The target was a bacterial helix-turn-helix transcriptional regulator.

Target sequence: MKKEILIKFGNRMRKERIRLRLSQEKLATRAGVHRTYIGMIERAEKNITLENIQKICRALNLKIGDFFVDF

Starting nanobody, numbered sequentially along the chain: EVQLVESGGGLVQPGGSLRLSCAASGFTSDDTIDSWVRQAPGKGLEWVSYIIWVNGEINYADSVKGRFTISRDNSKNTLYLQMNSLRAEDTASYYCARLEFGGEIRAVWGQGTLVTVSS

Predicted starting complex, target first:
Amino acid sequence: MKKEILIKFGNRMRKERIRLRLSQEKLATRAGVHRTYIGMIERAEKNITLENIQKICRALNLKIGDFFVDF
Amino acid sequence: EVQLVESGGGLVQPGGSLRLSCAASGFTSDDTIDSWVRQAPGKGLEWVSYIIWVNGEINYADSVKGRFTISRDNSKNTLYLQMNSLRAEDTASYYCARLEFGGEIRAVWGQGTLVTVSS
């Protein structure tokens, strides 16, 4: 269950990043986080903080609500 | 034992109002996103509104802006959705959900409460 939610977030983030044609590095720059952090989150290797979810969502032009339906 | 319990659903006429409640228990973190999500009969899930606990940021789906108001009473650990000017298309099961941070991320859903808007 808990690891499953991280997998869902990572998969959705990767899908949206690719749809916008952004590399992990370009997304990290937009979001103000390190590139390795984006990679870790996409692979569900690290817990993500609420602050960083907000940063990533803003960089992808998404609302956090857009992820809730994928839980 | 983490729980969310919705209440306040029912039958209401178009143009009417309802207030949904979602009582939360068993949580130990205030680093949360609290949300309402609905599912109309035969359709997929649609997020309605959410509130971010630590900064008070609120967002609404365009379909409900100006009609629905999300709020939270921290002393009661309860999330509310005030629904005004209800329309037939608002008929759905309404679920509250909490995404809790601070340690391992966890998501908890309530069982839902049915809102029927019909004359």
């Amino acid at each position: 269950m808990k690891k499953e939610i991280l997998i869902k977030f990572g998969n959705r983030m990767r899908k949206e990043r690719i749809r916008l044609r952004l590399s992990q590095e370009k997304l990290a720059t937009r979001a103000g986080v390190h590139r390795t952090y984006i990679g870790m989150i996409e692979r569900a290797e690290k817990n993500i903080t609420l602050e960083n979810i907000q940063k990533i969502c803003r960089a992808l032009n998404l609302k956090i609500g857009d992820f809730f339906v994928d839980f | 034992e983490v729980q969310l319990v919705e209440s306040g659903g029912g039958l209401v006429q178009p143009g009417g109002s309802l207030r949904l409640s979602c009582a939360a228990s068993g949580f130990t973190s205030d680093d949360t996103i609290d949300s309402w999500v609905r599912q109309a009969p035969g359709k997929g899930l649609e997020w309605v509104s959410y509130i971010i606990w630590v900064n008070g940021e609120i967002n609404y789906a365009d379909s409900v802006k100006g009609r629905f108001t999300i709020s939270r009473d921290n002393s009661k650990n309860t999330l509310y959705l005030q629904m005004n000017s209800l329309r037939a298309e608002d008929t759905a099961s309404y679920y509250c959900a909490r995404l809790e941070f601070g340690g391992e991320i966890r998501a908890v859903w309530g069982q839902g409460t049915l809102v029927t808007v019909s004359s």

All structures and binding effects below came from computation, not from experiment.

## Design 1

D31N+N59E+E104W+I105L was predicted to bind more tightly than the starting nanobody and became the running best. The start had no reliable pose to compare contacts with. Now, in CDR3, Trp104 lay against target Met1, Leu6, Lys46 and Asn47, while Leu105 met target Ile5 and Leu6 and hydrogen-bonded to Asn47 through its backbone. Glu59 in CDR2 formed a salt bridge with target Lys63, and Asn31 in CDR1 grazed target Leu50. Nonpolar packing and charge pairing may both have contributed.

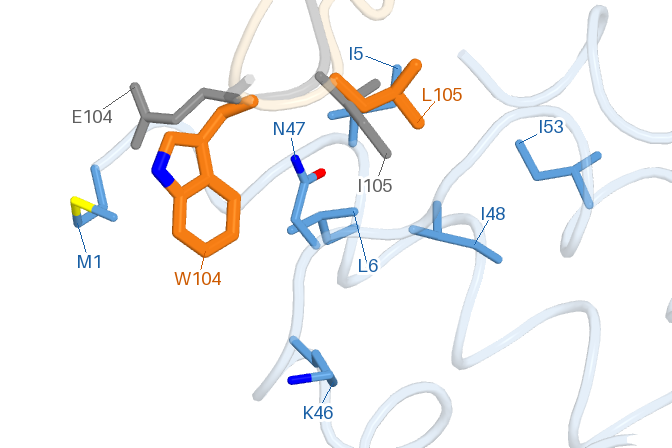
I105L and E104W near target Met1, Ile5, Leu6, Lys46 and Asn47, with old side chains gray, new ones orange and target residues blue. Each close-up shows one of several predicted models, with close polar atoms joined by dashes; the text counts only contacts that most of the models share.

## Design 2

Y50L+L99E+F101Y was predicted to bind far more weakly than the running best, which was retained. The variant could not be placed reliably on the target. Previously, Tyr50 in CDR2 had rested on target Ile64 and Gly65. In CDR3, Leu99 had contacted target Phe68 and Phe71, and Phe101 target Thr49, Leu50 and Ile53. Bringing a carboxylate and a hydroxyl onto this largely nonpolar surface was probably costly.

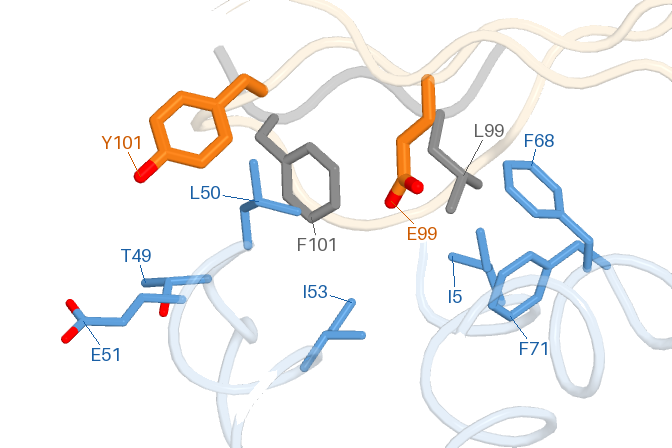
F101Y and L99E, laid onto the earlier pose, near target Thr49, Leu50, Ile53, Phe68 and Phe71.

## Design 3

N31S+E59N+W104E+L105I was predicted to be harmful and was dropped. It restored three starting residues, and the pose became uncertain again. Those reversions removed the Glu59 charge that had paired with target Lys63, the Trp104 ring beside target Met1 and Leu6, and the leucine that had fitted against target Ile5. Asn31 had made only a marginal contact, so the reversions seemed the likelier cause.

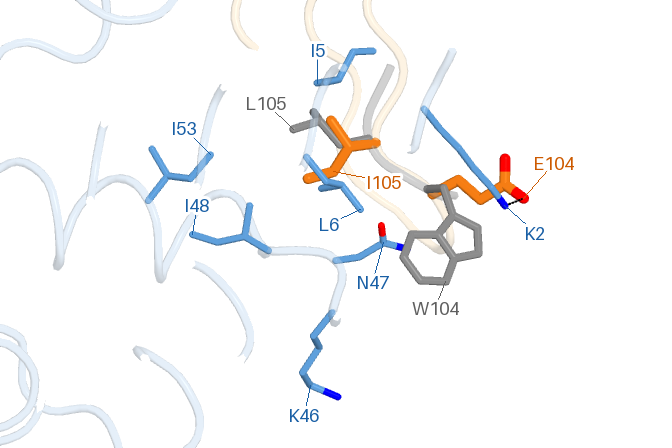
L105I and W104E near target Ile5, Leu6, Lys46 and Asn47.

## Design 4

With L99D+F101V, the nanobody was predicted to bind much more weakly, so the running best stood. No dependable pose remained. Aspartate put a charge where Leu99 had met target Phe68 and Phe71, and valine offered less reach than Phe101 toward target Leu50 and Ile53. Either could have undermined the hydrophobic contact made by CDR3.

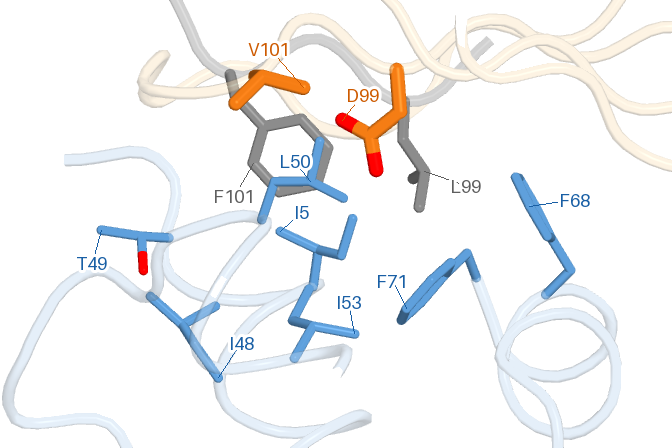
F101V and L99D, laid onto the earlier pose, near target Leu50, Ile53, Phe68 and Phe71.

## Design 5

I33L+W104L+R106D was predicted to be very harmful and was not kept. Ile33 in CDR1 had contacted target Leu50, Ile64 and Phe68, and Trp104 had covered target Met1 and Leu6. Arg106 in CDR3 had sat near the like charge of target Lys2, so aspartate might have relieved a repulsion. Any such benefit evidently failed to offset the rest, and the lack of a trustworthy pose left the cause unresolved.

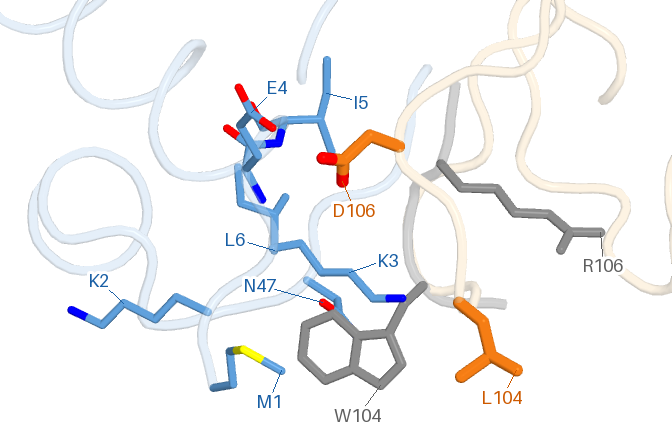
R106D and W104L near target Met1, Lys2, Leu6 and Asn47.

## Design 6

The pair I33R+L99G was predicted to bind far more weakly and was discarded. Both original side chains had touched target Phe68, and the variant had no well-defined pose. Arginine brought a long, charged side chain to the hydrophobic patch around target Leu50 and Ile64, while glycine removed the side chain at 99 entirely. Both were plausible liabilities.

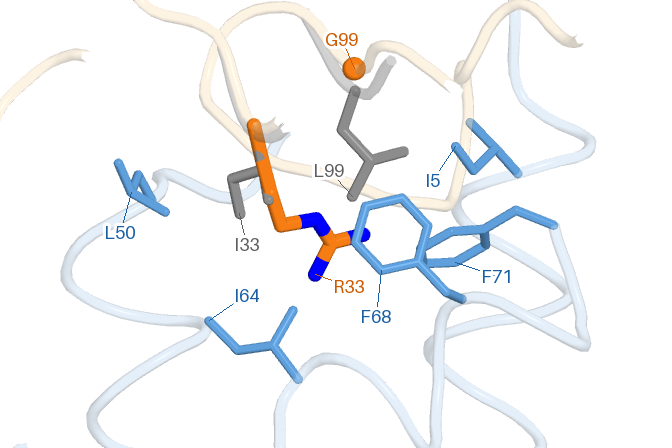
I33R and L99G, laid onto the earlier pose, near target Leu50, Ile64, Phe68 and Phe71.

## Design 7

I33V+Y50E+L99F+L105Y was also predicted to be strongly harmful, leaving the running best unchanged. The pose was again unreliable. Glutamate replaced the Tyr50 ring on target Ile64 and Gly65, and larger aromatics replaced the leucines facing target Phe68, Phe71, Ile5 and Leu6. Lost packing or crowding could have been responsible, but the four substitutions, including the shortening at 33, could not be separated.

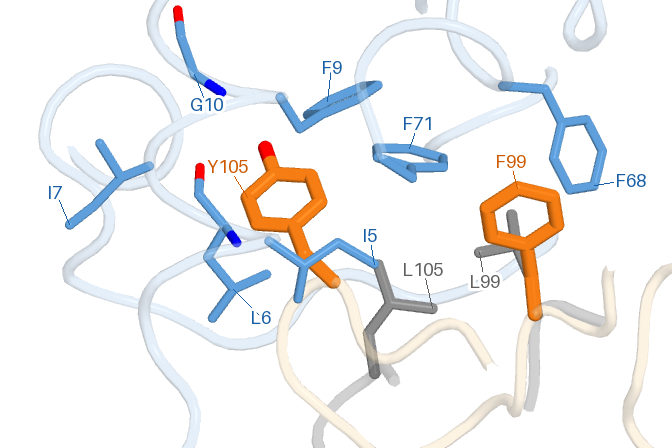
L105Y and L99F, laid onto the earlier pose, near target Ile5, Leu6, Phe68 and Phe71.

## Design 8

L99F+F101D was predicted to bind more weakly and was set aside. It too gave no convincing pose. Aspartate was a poor chemical match for target Leu50 and Ile53, which Phe101 had covered. Phenylalanine at 99 kept the nonpolar character of leucine, though it may have been too bulky beside target Phe68 and Phe71.

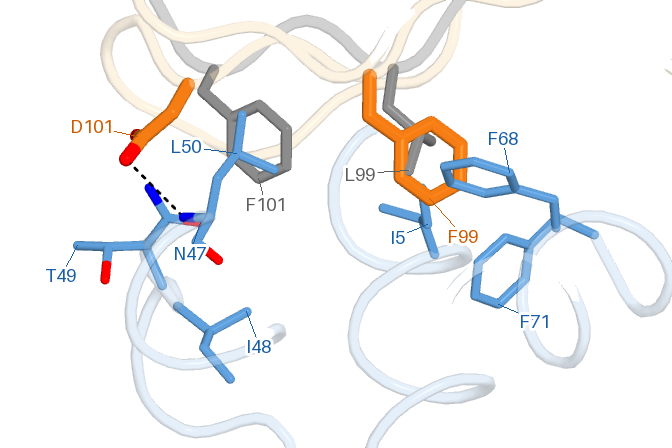
F101D and L99F near target Thr49, Leu50, Phe68 and Phe71.

## Design 9

S35D+L99P was predicted to be highly harmful and was not carried forward. Ser35 in CDR1 and Leu99 had both lain against target Phe68, and the variant could not be positioned with confidence. Aspartate would be costly to bury beside that ring, and proline may have distorted the base of CDR3.

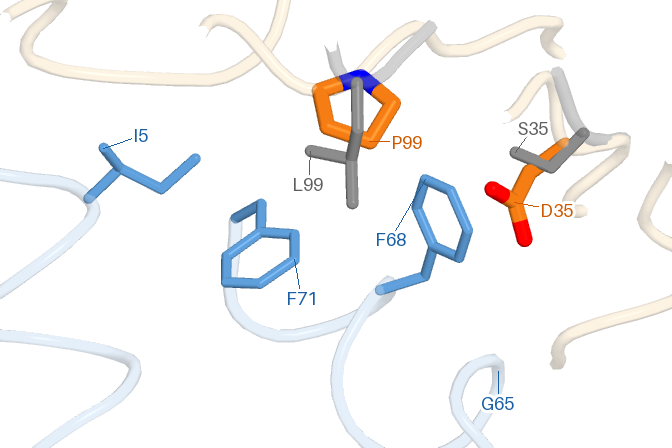
L99P and S35D, laid onto the earlier pose, near target Gly65, Phe68 and Phe71.

## Design 10

I33V+S35M was predicted to bind more tightly and became the running best. Val33 kept the contact with target Leu50 but gave up Ile64 and Phe68. Met35 only brushed target Gly65 and Phe68.

Elsewhere, Tyr50 gained a hydrogen bond to the backbone of target Ile64, Glu59 settled against target Lys63, and framework Leu45 reached target Asp70. A like-charge approach between binder Lys65 and target Lys63 disappeared, as did the contacts of Leu99 with target Phe71 and Trp104 with target Met1. Since the substituted residues themselves lost contact, the gain may have come from a shift in how the nanobody sat.

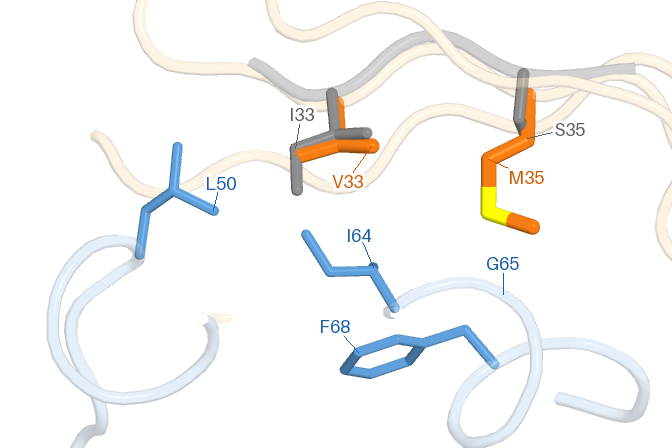
I33V and S35M near target Leu50, Ile64, Gly65 and Phe68.

## Design 11

N55S+A107L was predicted to be helpful, and the running best took on both substitutions. Position 55 in CDR2 had no persistent target contact in either form. In CDR3, Ala107 had just skimmed target Ile5, whereas the longer Leu107 reached target Phe71, a plausible hydrophobic gain. Binder Trp109 meanwhile lost its packing and backbone hydrogen bond with Phe71. Val33 regained target Ile64, and Trp104 exchanged target Lys46 for Lys2.

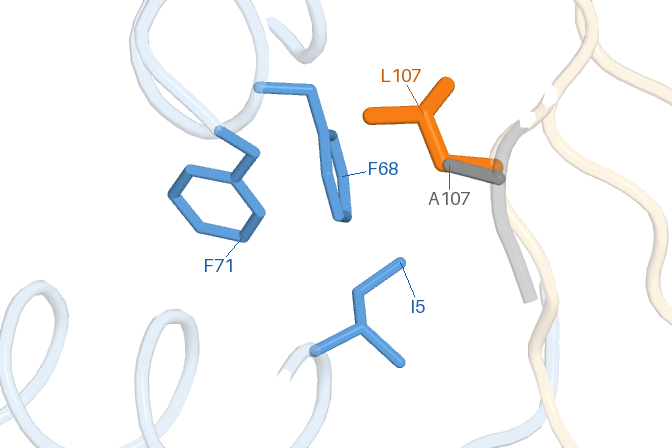
A107L near target Ile5, Phe68 and Phe71.

## Design 12

V54S+E59N+W104E was predicted to bind more weakly than the running best and was dropped. Asn59 still hydrogen-bonded to target Lys63 but could not form a salt bridge. Glu104 kept target Lys2 while losing the tryptophan's contacts with Leu6 and Asn47. In CDR2, Ser54 lightly touched target Leu50, where valine had made no lasting contact, and Ile52 gained target Gln54. Val33 lost target Leu50. The losses apparently outweighed these additions.

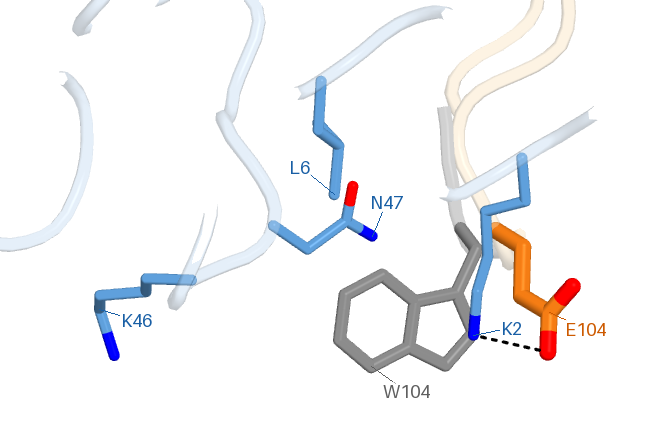
W104E near target Lys2, Leu6, Lys46 and Asn47.

## Design 13

Adding T32H+L99I+E100D was predicted to be helpful and gave a new running best. Ile99 sat against target Phe68 just as leucine had. Position 32 in CDR1 and position 100 in CDR3 had no stable target contact before or after. The contacts did not explain the improvement, though they showed that another branched aliphatic residue could fit at 99.

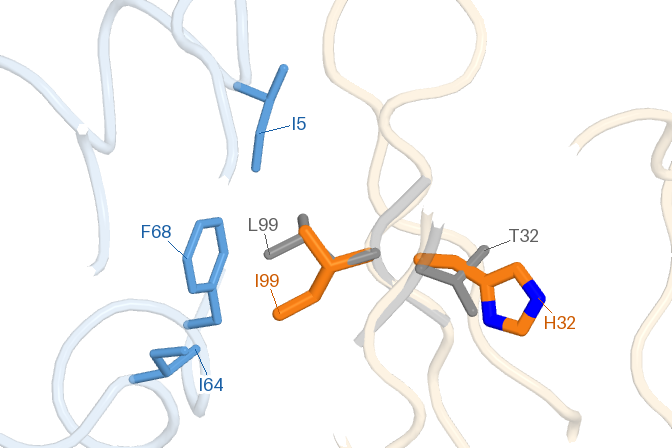
L99I and T32H near target Ile5, Ile64 and Phe68.

## Design 14

I99L+W104P was predicted to bind more weakly and was not kept. Leu99 preserved the contact with target Phe68. In the running best, Trp104 lay on target Met1, Leu6 and Asn47, but proline scarcely reached Asn47, and neighbouring Gly103 lost its backbone hydrogen bond to that residue. Proline may have both reduced packing and bent the loop, although undoing L99I could also have contributed.

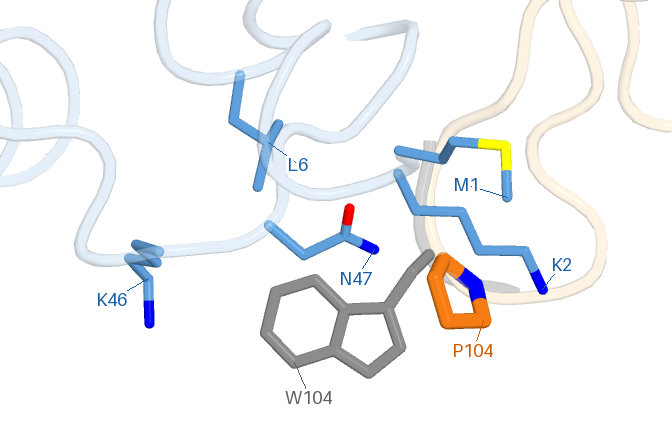
W104P near target Met1, Leu6 and Asn47.

## Design 15

N31F+G103K was predicted to be harmful, and the running best stayed. Phe31 lost the faint contact that asparagine had made with target Leu50. Lys103 kept the backbone hydrogen bond to target Asn47 but added no side-chain contact. Ile52 gained target Leu50 and Gln54, while Val33 lost Leu50. These changes offered no clear explanation, though glycine's flexibility may have suited the loop.

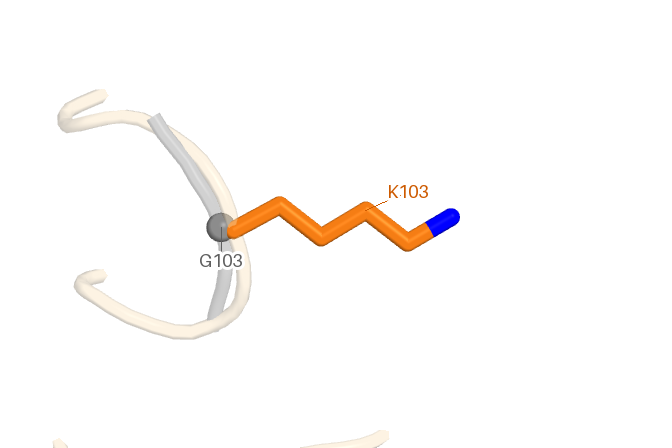
G103K, with no target residue close enough to be drawn.

## Design 16

Y50F+W104Q was predicted to be harmless, with about the same binding, and did not replace the running best. Phe50 kept the packing on target Lys63, Ile64 and Gly65 but lacked the hydroxyl that had bonded to the Ile64 backbone. Gln104 touched target Lys3 instead of Met1, Leu6 and Asn47. Unless the two effects cancelled, neither that hydrogen bond nor the tryptophan was essential by this stage.

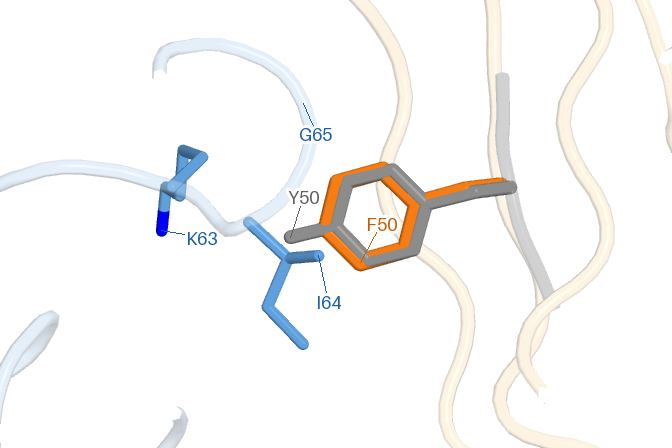
Y50F near target Lys63, Ile64 and Gly65.

## Final design and target preferences

Design 13 was the best overall and was predicted to bind far more tightly than the start, with a confidently modelled interface. It carried D31N+T32H+I33V+S35M+N55S+N59E+L99I+E100D+E104W+I105L+A107L.

Final sequence: EVQLVESGGGLVQPGGSLRLSCAASGFTSDNHVDMWVRQAPGKGLEWVSYIIWVSGEIEYADSVKGRFTISRDNSKNTLYLQMNSLRAEDTASYYCARIDFGGWLRLVWGQGTLVTVSS

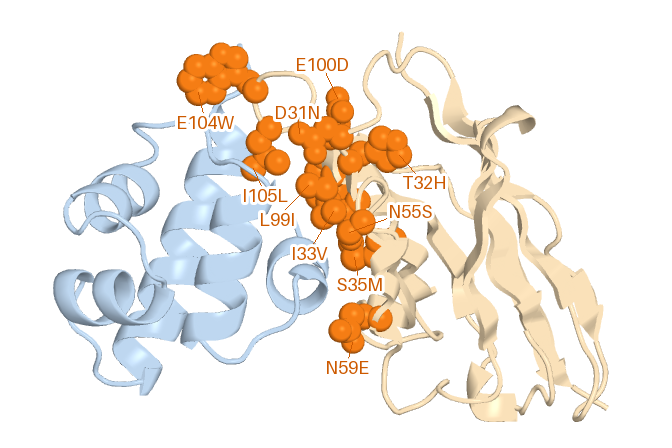
The whole final complex, with the target pale blue, the binder pale orange and side chains that differ from the start as orange spheres.

The predictions favored a hydrophobic face with a few polar anchors, although every design combined substitutions, so individual preferences remained inferences. In CDR3, they favored isoleucine or leucine at 99 against target Phe68, phenylalanine at 101 against target Thr49, Leu50 and Ile53, and leucines at 105 and 107 beside target Ile5. The backbones of Gly103 and Leu105 hydrogen-bonded to target Asn47. Tryptophan at 104 covered target Met1 and Leu6, though glutamine appeared tolerable.

Outside CDR3, they favored an aromatic ring at 50 over target Lys63, Ile64 and Gly65, glutamate at 59 to pair with Lys63, and valine at 33 against target Leu50, introduced together with methionine at 35. Ile52 added packing on target Ile64. Framework Val37, Leu45 and Trp47 gathered around target Val69, with Trp47 also hydrogen-bonding to target Asp66.

The predictions argued against charges at binder positions 33, 35, 50, 99 and 101, against glycine, proline or phenylalanine at 99, against glutamate or proline at 104, and against giving up the ring at 101 or the negative charge at 59.